# Designing a nanobody against PyrD

The target was PyrD from Actinomycetes, and the sequence used may be a single domain of it.

Target sequence: MGVQFVFIDWEKMPRTRSPRAKDSRRIASGQNMSFVRIEIEPTAEFTGETHWHMHEQWVVVLAGDVRMTVADEEVQLTTGDVLYIPIDAPHAPLAVGPAGATYLEIFAPPRMDLLPESIVPAV

Starting nanobody: QVQLVESGGGLVQAGGSLRLSCAASGYISSINFMGWYRQAPGKERELVAGIMVGGGYTYYADSVKGRFTISRDNAKNTVYLQMNSLKPEDTAVYYCAAVVLTGGYYTYWGQGTQVTVSS

Predicted complex (target, then binder):
């Protein structure tokens, strides 16, 4: 039996920007998990409005620094740090460092509500 | 290439039911998500319901939870949307979409099927 894999080239994934235009996201979803790559510019402004969902979530910082709130606690994350966000825990980014931040959000079950914003013409 | 063909739309009175079908053909082995979107005149297209092919996870917009059910027939590569207790605000063109993740991210769309719910 053969093993199949898919290489994700983020540069080929459609980029969705927030209404404030200072961050962007790209999503790749497998069968049971979603990976969302977040890039936040240093000049981004944050409302502090929290979100929650039935998905458990991991955050993995790839570059820069981000301060987040989770369940009324604040945590400062830098490159290589990993944060687990439980199901239904309110969370939000609050600030980024002078170089901004790039991090992955990893969800289970998949974030199917995010998929429709990513459209690429068929080859 | 993936081709998607929707059917099952039409005119129905409020409180009625319709079942939409979306048949996929072509290079379908890499489809990992199929879903139904709708677009009413002057509004943006919104995801109504979706299903992850391999995991079986489903999604429903809050406005349709409890009324709509998505299901998939793997043998026929067909996804269904059972729409019960229809309301005038469900009136829209309904589009089937399929997402393929193969070296990149590709979304394929059907041509759409009109659903009209009269009061």
């Amino acid at each position: 039996m053969g093993v199949q894999f898919v290489f994700i080239d983020w540069e080929k994934m459609p980029r969705t920007r927030s209404p404030r235009a200072k961050d962007s996201r790209r999503i790749a979803s497998g069968q049971n998990m979603s990976f969302v790559r977040i890039e936040i510019e240093p000049t981004a402004e944050f409302t502090g409005e929290t979100h929650w969902h039935m998905h458990e979530q991991w955050v993995v910082v790839l570059a820069g620094d981000v301060r987040m709130t989770v369940a009324d606690e604040e945590v400062q994350l830098t490159t290589g740090d990993v944060l687990y966000i439980p199901i239904d825990a309110p969370h939000a980014p609050l600030a980024v460092g002078p170089a901004g931040a790039t991090y992955l959000e990893i969800f289970a079950p998949p974030r199917m509500d995010l998929l429709p914003e990513s459209i690429v013409p068929a080859v | 290439q993936v081709q998607l063909v929707e059917s099952g739309g039409g005119l129905v009175q409020a409180g009625g039911s319709l079942r939409l079908s979306c048949a996929a053909s072509g290079y379908i082995s890499s489809i990992n998500f199929m879903g139904w979107y709708r677009q009413a005149p002057g509004k943006e297209r919104e995801l109504v319901a979706g299903i992850m092919v391999g995991g079986g996870y489903t999604y429903y917009a809050d406005s349709v939870k409890g009324r709509f059910t998505i299901s998939r027939d793997n043998a026929k590569n067909t996804v269904y949307l059972q729409m019960n207790s229809l309301k005038p605000e469900d009136t829209a063109v309904y589009y089937c979409a399929a997402v393929v993740l193969t070296g990149g991210y590709y979304t394929y769309w059907g041509q759409g099927t009109q659903v009209t719910v009269s009061s």

The site on the target was mostly loop, with a little helix and strand. It drew on three stretches: one from Val6 to Pro14, a strand and loop from Ile27 to Asn32, and one from Pro109 to Glu117. Numbering is sequential along each chain and follows no antibody scheme. All structures and effects on binding described here came from computation rather than experiment.

Trial 1. V53N/Y105W put an amide in the nanobody's CDR2 and a larger ring in its CDR3. The starting design had no reliable placement on the target, so neither old residue had assignable contacts. The result was a predicted loss, and the start remained the parent sequence. The variant could not be placed either, leaving the loss unexplained.

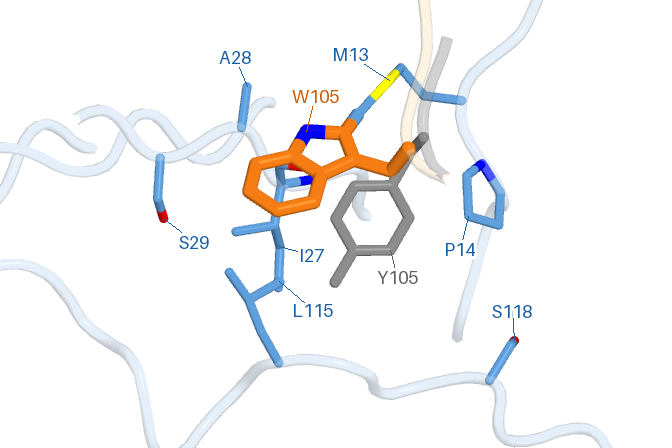
Y105W is shown with the old side chain in gray, the new one in orange, and target residues including Met13, Pro14 and Leu115 in blue. Only one of the repeated predictions is pictured each time, with dashes for its possible hydrogen bonds; the description keeps to bonds found in a majority of the models.

Trial 2. M52N/T58F made one CDR2 position polar and another aromatic, again with no known partners for the old residues. Predicted binding was essentially unchanged, and neither change was kept. There was still no dependable pose to interpret.

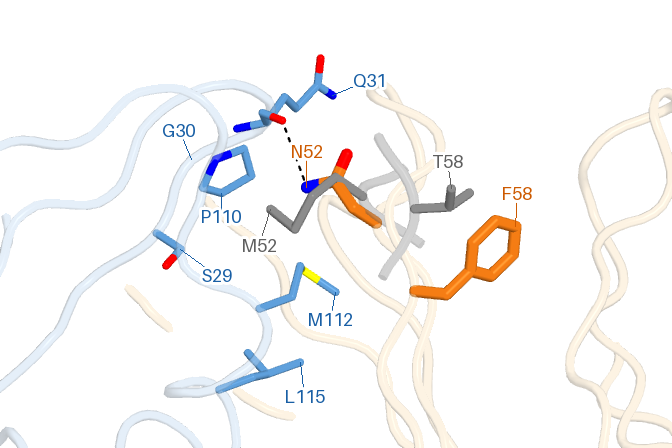
M52N/T58F is shown near target Gln31, Pro110 and Met112.

Trial 3. L101F/T102V/Y108F added a ring to CDR3 and removed two hydroxyls, at positions whose contacts were likewise undefined. A predicted loss followed, so the parent sequence stood. The more hydrophobic loop did not settle the nanobody onto the target, and no contacts were available to say why.

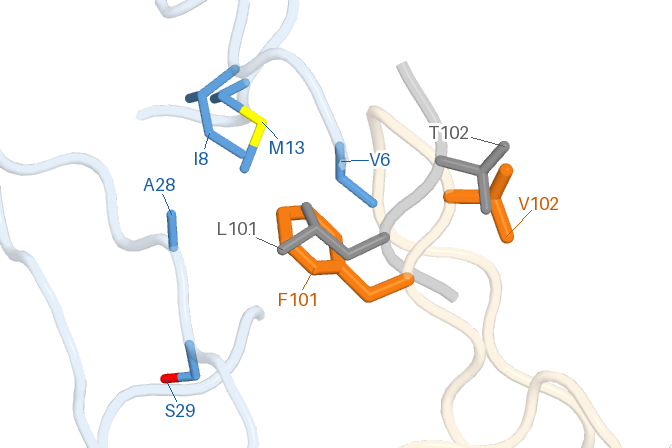
L101F/T102V is shown with target Val6, Ile8 and Met13.

Trial 4. N32L/V53T replaced a CDR1 amide with leucine and a CDR2 valine with its polar look-alike, neither original having a defined contact. This gave a predicted gain and became the parent sequence. A pose could now be read: Leu32 lay against target Gly30, Gln31 and Ile119, while Thr53 hydrogen-bonded to the same glutamine. Leucine can approach closely where the target offers a glycine, and the pair probably anchored the nanobody on this loop, though their contributions could not be separated.

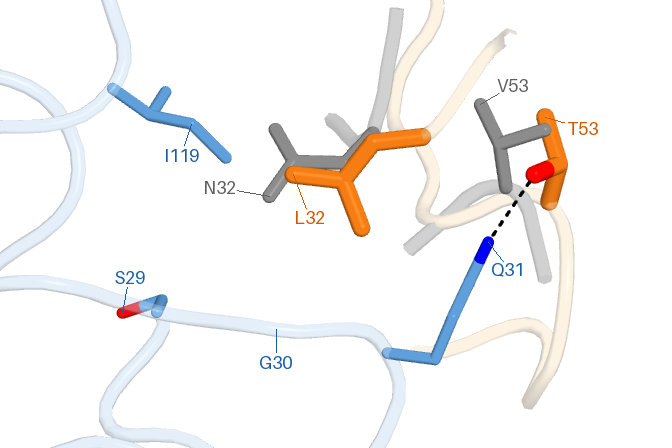
N32L/V53T is shown with target Ser29, Gly30, Gln31 and Ile119.

Trial 5. I31L/T53R/Y105G altered all three CDRs. Ile31 had grazed target Gln31, and Thr53 had hydrogen-bonded to it. Tyr105 had rested on target Met13 and Ile119 and bonded to the backbone of Ser29. The predicted loss was large, and the changes were dropped. The pose became uncertain again. Removing the ring plausibly cost packing and loosened CDR3, but the long arginine might also have crowded the target glutamine.

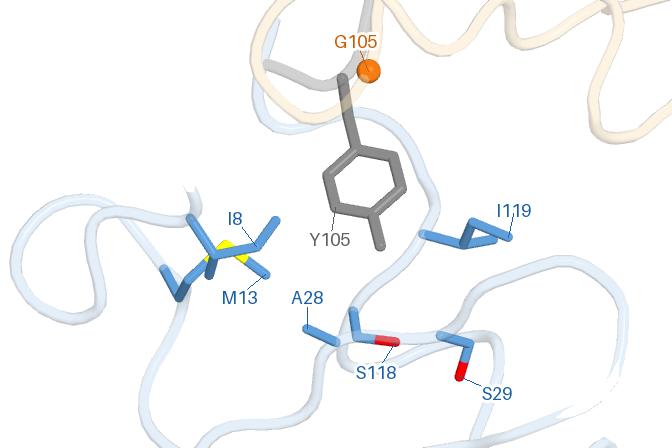
Y105G is shown with the variant laid onto the earlier design's pose, near target Met13, Ser29 and Ile119.

Trial 6. G55A added a methyl group in CDR2, where the glycine had only brushed target Gln31 and Asn32. On its own it produced a predicted gain and was carried forward. Ala55 packed against target Gln31 and hydrogen-bonded to it through its own backbone, and the backbone of nanobody Leu32 gained a bond to it too. Thr53 lost its bond, and Tyr105 left target Ile119. Alanine probably both added contact and restricted the loop to a shape that suited the glutamine.

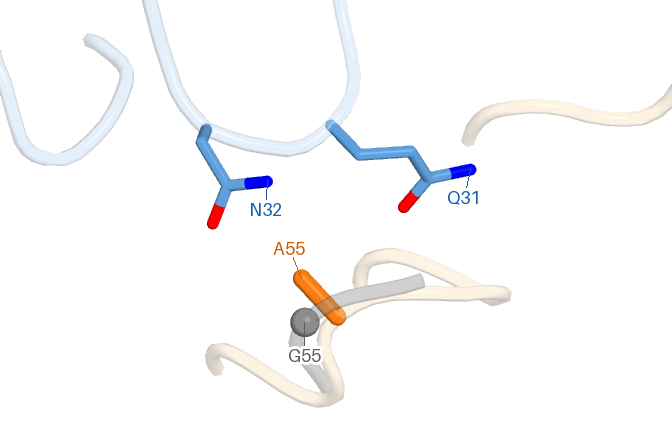
G55A is shown beside target Gln31 and Asn32.

Trial 7. G103A/Y105W/T107S lay wholly in CDR3. Gly103 and Thr107 had made no lasting contact, while Tyr105 sat on target Met13 and Ala28. Together the changes brought a predicted gain, and all entered the parent sequence. Trp105 spread across target Met13, Pro14, Leu115 and Pro116 and hydrogen-bonded to Glu117. Ser107 also touched and bonded to that glutamate, and Ala103 skimmed target Val6, Phe7 and Lys12. The broad indole seemed suited to bridging two hydrophobic stretches, although it was not tested alone. Y105W had also been in trial 1, so any benefit presumably depended on the surrounding sequence.

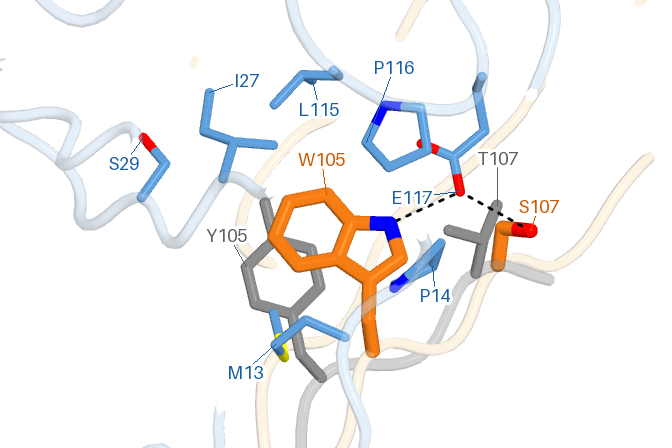
Y105W/T107S is shown with target Met13, Pro14, Leu115, Pro116 and Glu117.

Trial 8. T53I/W105Y replaced a threonine that now only glanced off target Gln31, along with the tryptophan spanning target Met13, Pro14 and Leu115 through Glu117. The pair was discarded after a predicted loss. Ile53 was as peripheral as the threonine. Tyr105 met target Met13, Ala28 and Ser29, bonding to the serine's backbone, but no longer covered Leu115 or Pro116. Nanobody Leu32 lost its bond to target Gln31 and Met52 its packing there, while Leu47 and Ser107 gained contacts. The smaller ring's shorter reach was a likely cause.

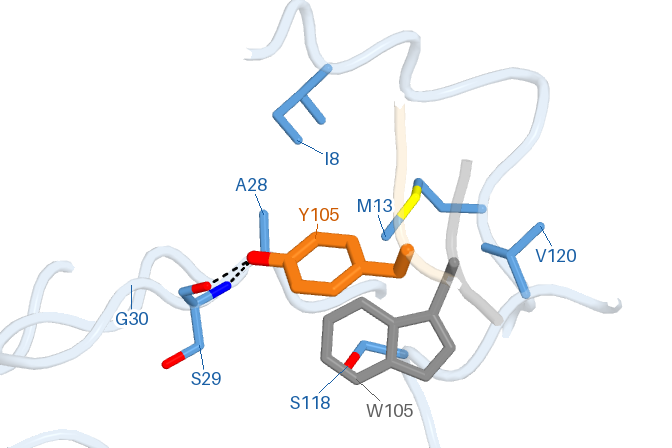
W105Y is shown with target Met13, Ala28 and Ser29.

Trial 9. V99L/Y106E lengthened a CDR3 valine that had leaned on target Glu117 and replaced a tyrosine that had no regular partner. The outcome was a predicted gain, making this the parent sequence. Leu99 lay on target Leu115, probably a better match for an aliphatic side chain than glutamate. Ala103 formed a main-chain hydrogen bond with the backbone of target Asp9, and Trp105 now bonded to the backbone of target Ile27. Glu106 found no steady partner, though an indirect effect on the loop could not be excluded.

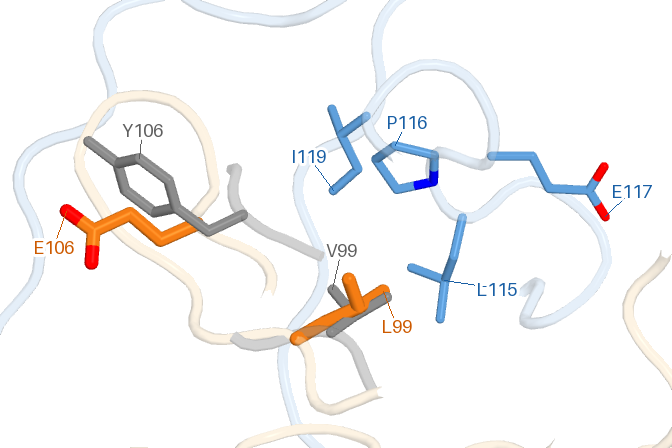
V99L/Y106E is shown with target Leu115, Pro116, Glu117 and Ile119.

Trial 10. T102L/W105F removed two polar groups from CDR3. Thr102 had lightly touched target Val6, Ile8 and Met13. Trp105 had covered target Met13, Ala28, Ser29, Leu115 and Pro116 while bonding to Ile27. This came out as a predicted loss and was not kept. Leu102 stayed marginal. Phe105 packed against target Met13, Ile27, Ala28 and Pro116, but lost Ser29, Leu115 and the hydrogen bond, suggesting that the indole's size and NH group mattered beyond aromaticity alone.

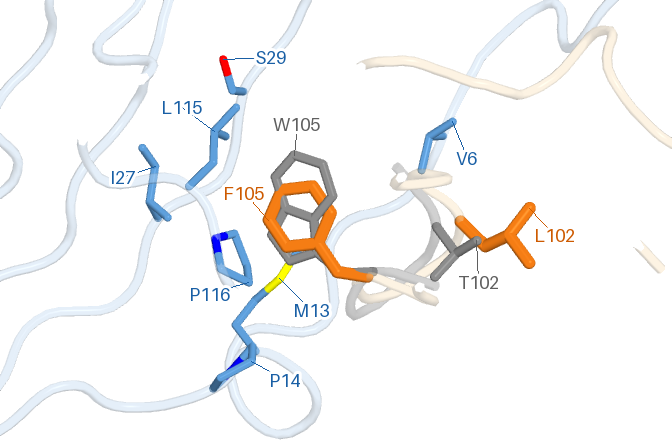
T102L/W105F is shown with target Val6, Met13, Ile27, Leu115 and Pro116.

Trial 11. L32D/W105V put a charge where leucine had lain along target Ser29, Gly30 and Gln31, and shrank the indole between target Met13 and Leu115. A large predicted loss left the parent sequence in place. Asp32 kept the backbone bond to target Gln31 but none of the packing, and Val105 reached only target Ile119. Nanobody Leu101 and Ala103 also lost their holds on target Ile8 and Asp9. Two hydrophobic anchors had probably been weakened at once.

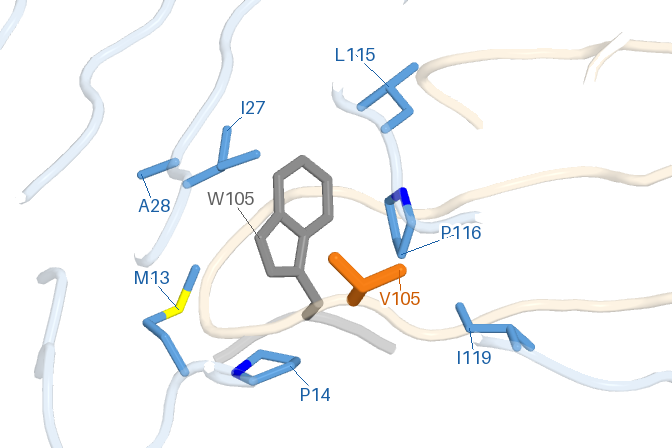
W105V is shown with target Met13, Leu115, Pro116 and Ile119.

Trial 12. I31T/G50E/L99Y changed residues that had respectively grazed target Gln31, grazed Met112 and packed against Leu115. The variant was set aside with a large predicted loss. Thr31 had no stable contact, Glu50 pressed on target Met112, and Tyr99 lay on target Ile119 instead. Despite some new packing elsewhere, Leu32 lost its bond to target Gln31 and Trp105 came off target Pro116. A carboxylate against methionine and a bulky ring replacing leucine could each have pushed the interface out of register.

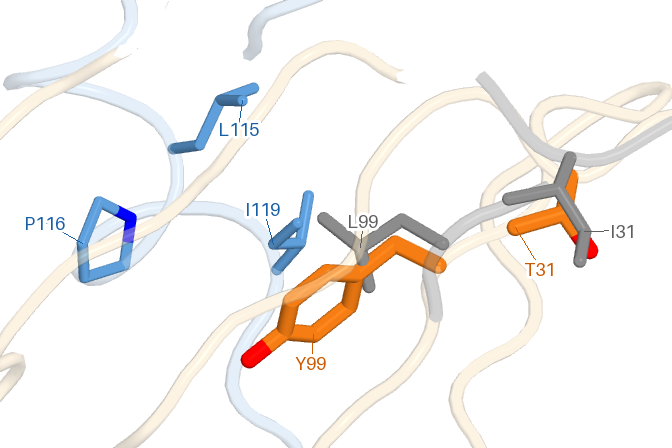
I31T/L99Y is shown with target Leu115, Pro116 and Ile119.

Trial 13. L32V/W105L put smaller hydrophobic residues in place of the leucine on target Ser29 through Gln31 and the tryptophan bridging target Met13 and Leu115. It caused a large predicted loss, and the parent sequence was retained. Val32 still met target Gly30 and Gln31 but lost Ser29 and its backbone bond, while Leu105 scarcely reached target Met13 and Ile27. Nanobody Gly54 and Ala55 lost their bonds to target Gln31, and new backbone bonds nearby apparently did not compensate. These positions seemed to need the appropriate size and shape as well as hydrophobicity.

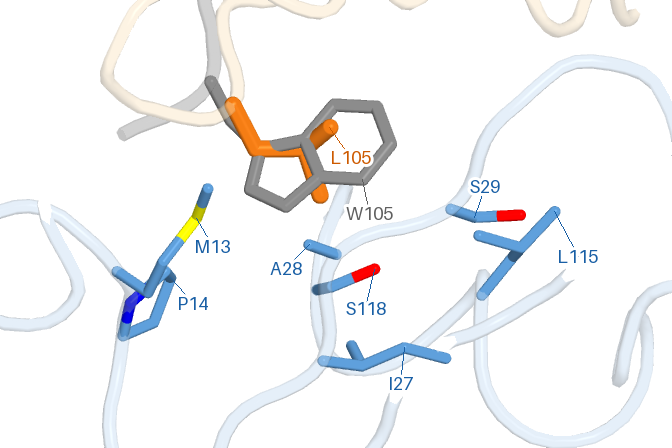
W105L is shown with target Met13, Ile27, Ala28 and Leu115.

Trial 14. T58L/A103E replaced a threonine at the edge of target Met112 and the alanine whose backbone paired with target Asp9. The prediction was about level, so neither change was adopted. Leu58 remained peripheral. Glu103 kept the backbone bond and formed a salt bridge with target Lys12, but also sat close to the negative charge of Asp9. Attraction and repulsion may have roughly cancelled.

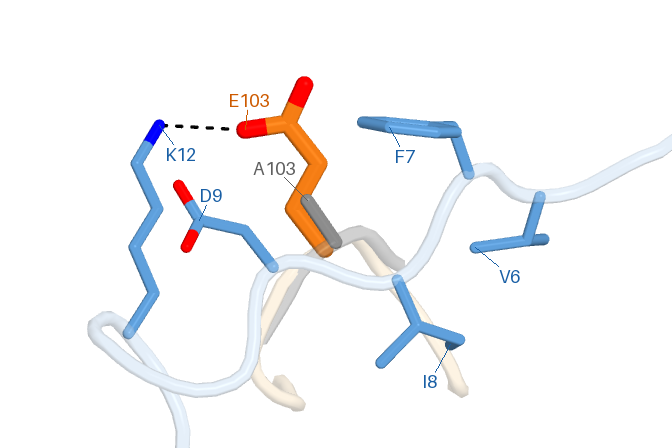
A103E is shown with target Ile8, Asp9 and Lys12.

Trial 15. A103G/W105Y restored two starting residues. Ala103 had bonded to target Asp9, and Trp105 had linked target Met13 and the Ile27 strand to Leu115 and Pro116. The reversion led to a predicted loss and was dropped. Gly103 preserved the backbone bond. Tyr105 bonded to the backbones of target Ile27 and Ser29 but packed only on Met13, while nanobody Trp109 picked up target Ile119. Hydrogen bonds apparently could not replace the indole's surface, though glycine's flexibility may have contributed.

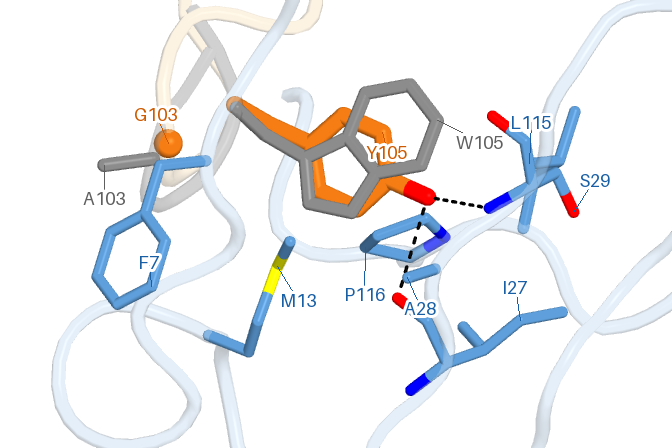
A103G/W105Y is shown with target Met13, Ile27, Ser29, Leu115 and Pro116.

The best design was that of trial 9, carrying N32L/V53T/G55A/V99L/G103A/Y105W/Y106E/T107S. It represented a large predicted gain over the start, and its interface was modelled with moderate confidence.

Final nanobody: QVQLVESGGGLVQAGGSLRLSCAASGYISSILFMGWYRQAPGKERELVAGIMTGAGYTYYADSVKGRFTISRDNAKNTVYLQMNSLKPEDTAVYYCAALVLTAGWESYWGQGTQVTVSS

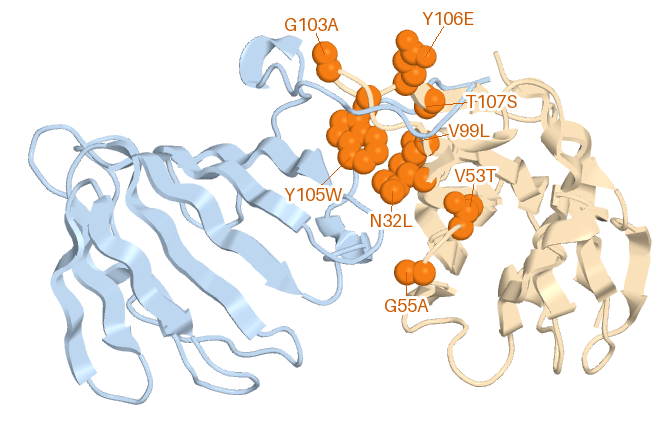
The whole final complex is shown with the target in pale blue, the nanobody in pale orange, and side chains that differ from the start as orange spheres.

The predictions favored a binder that enclosed target Gln31. That meant leucine at position 32 and alanine at 55, both packing on the glutamine and, with Gly54, offering it backbone hydrogen bonds. The nanobody's original Met52 and Tyr57 joined this loop to target Pro110. Its Phe33 and Tyr59 covered target Met112, and its framework Tyr37 met target Glu117, although none of these aromatic residues was varied.

In CDR3, the predictions favored tryptophan at 105, broad enough to span target Met13, Ala28, Leu115 and Pro116 while bonding to the Ile27 backbone. It was supported by leucine at 99 on target Leu115, leucine at 101 on target Val6 and Ile8, and a backbone bond from 103 to target Asp9 that survived different side chains.

The modelled results argued against shrinking binder position 105, shortening or charging 32, and combining a charge at 50 with a ring at 99, with the caution that each was tried alongside other changes. Extra hydrophobic bulk at the marginal positions 58 and 102 showed no predicted benefit, and neither did an acid that reached target Lys12 at the price of approaching Asp9.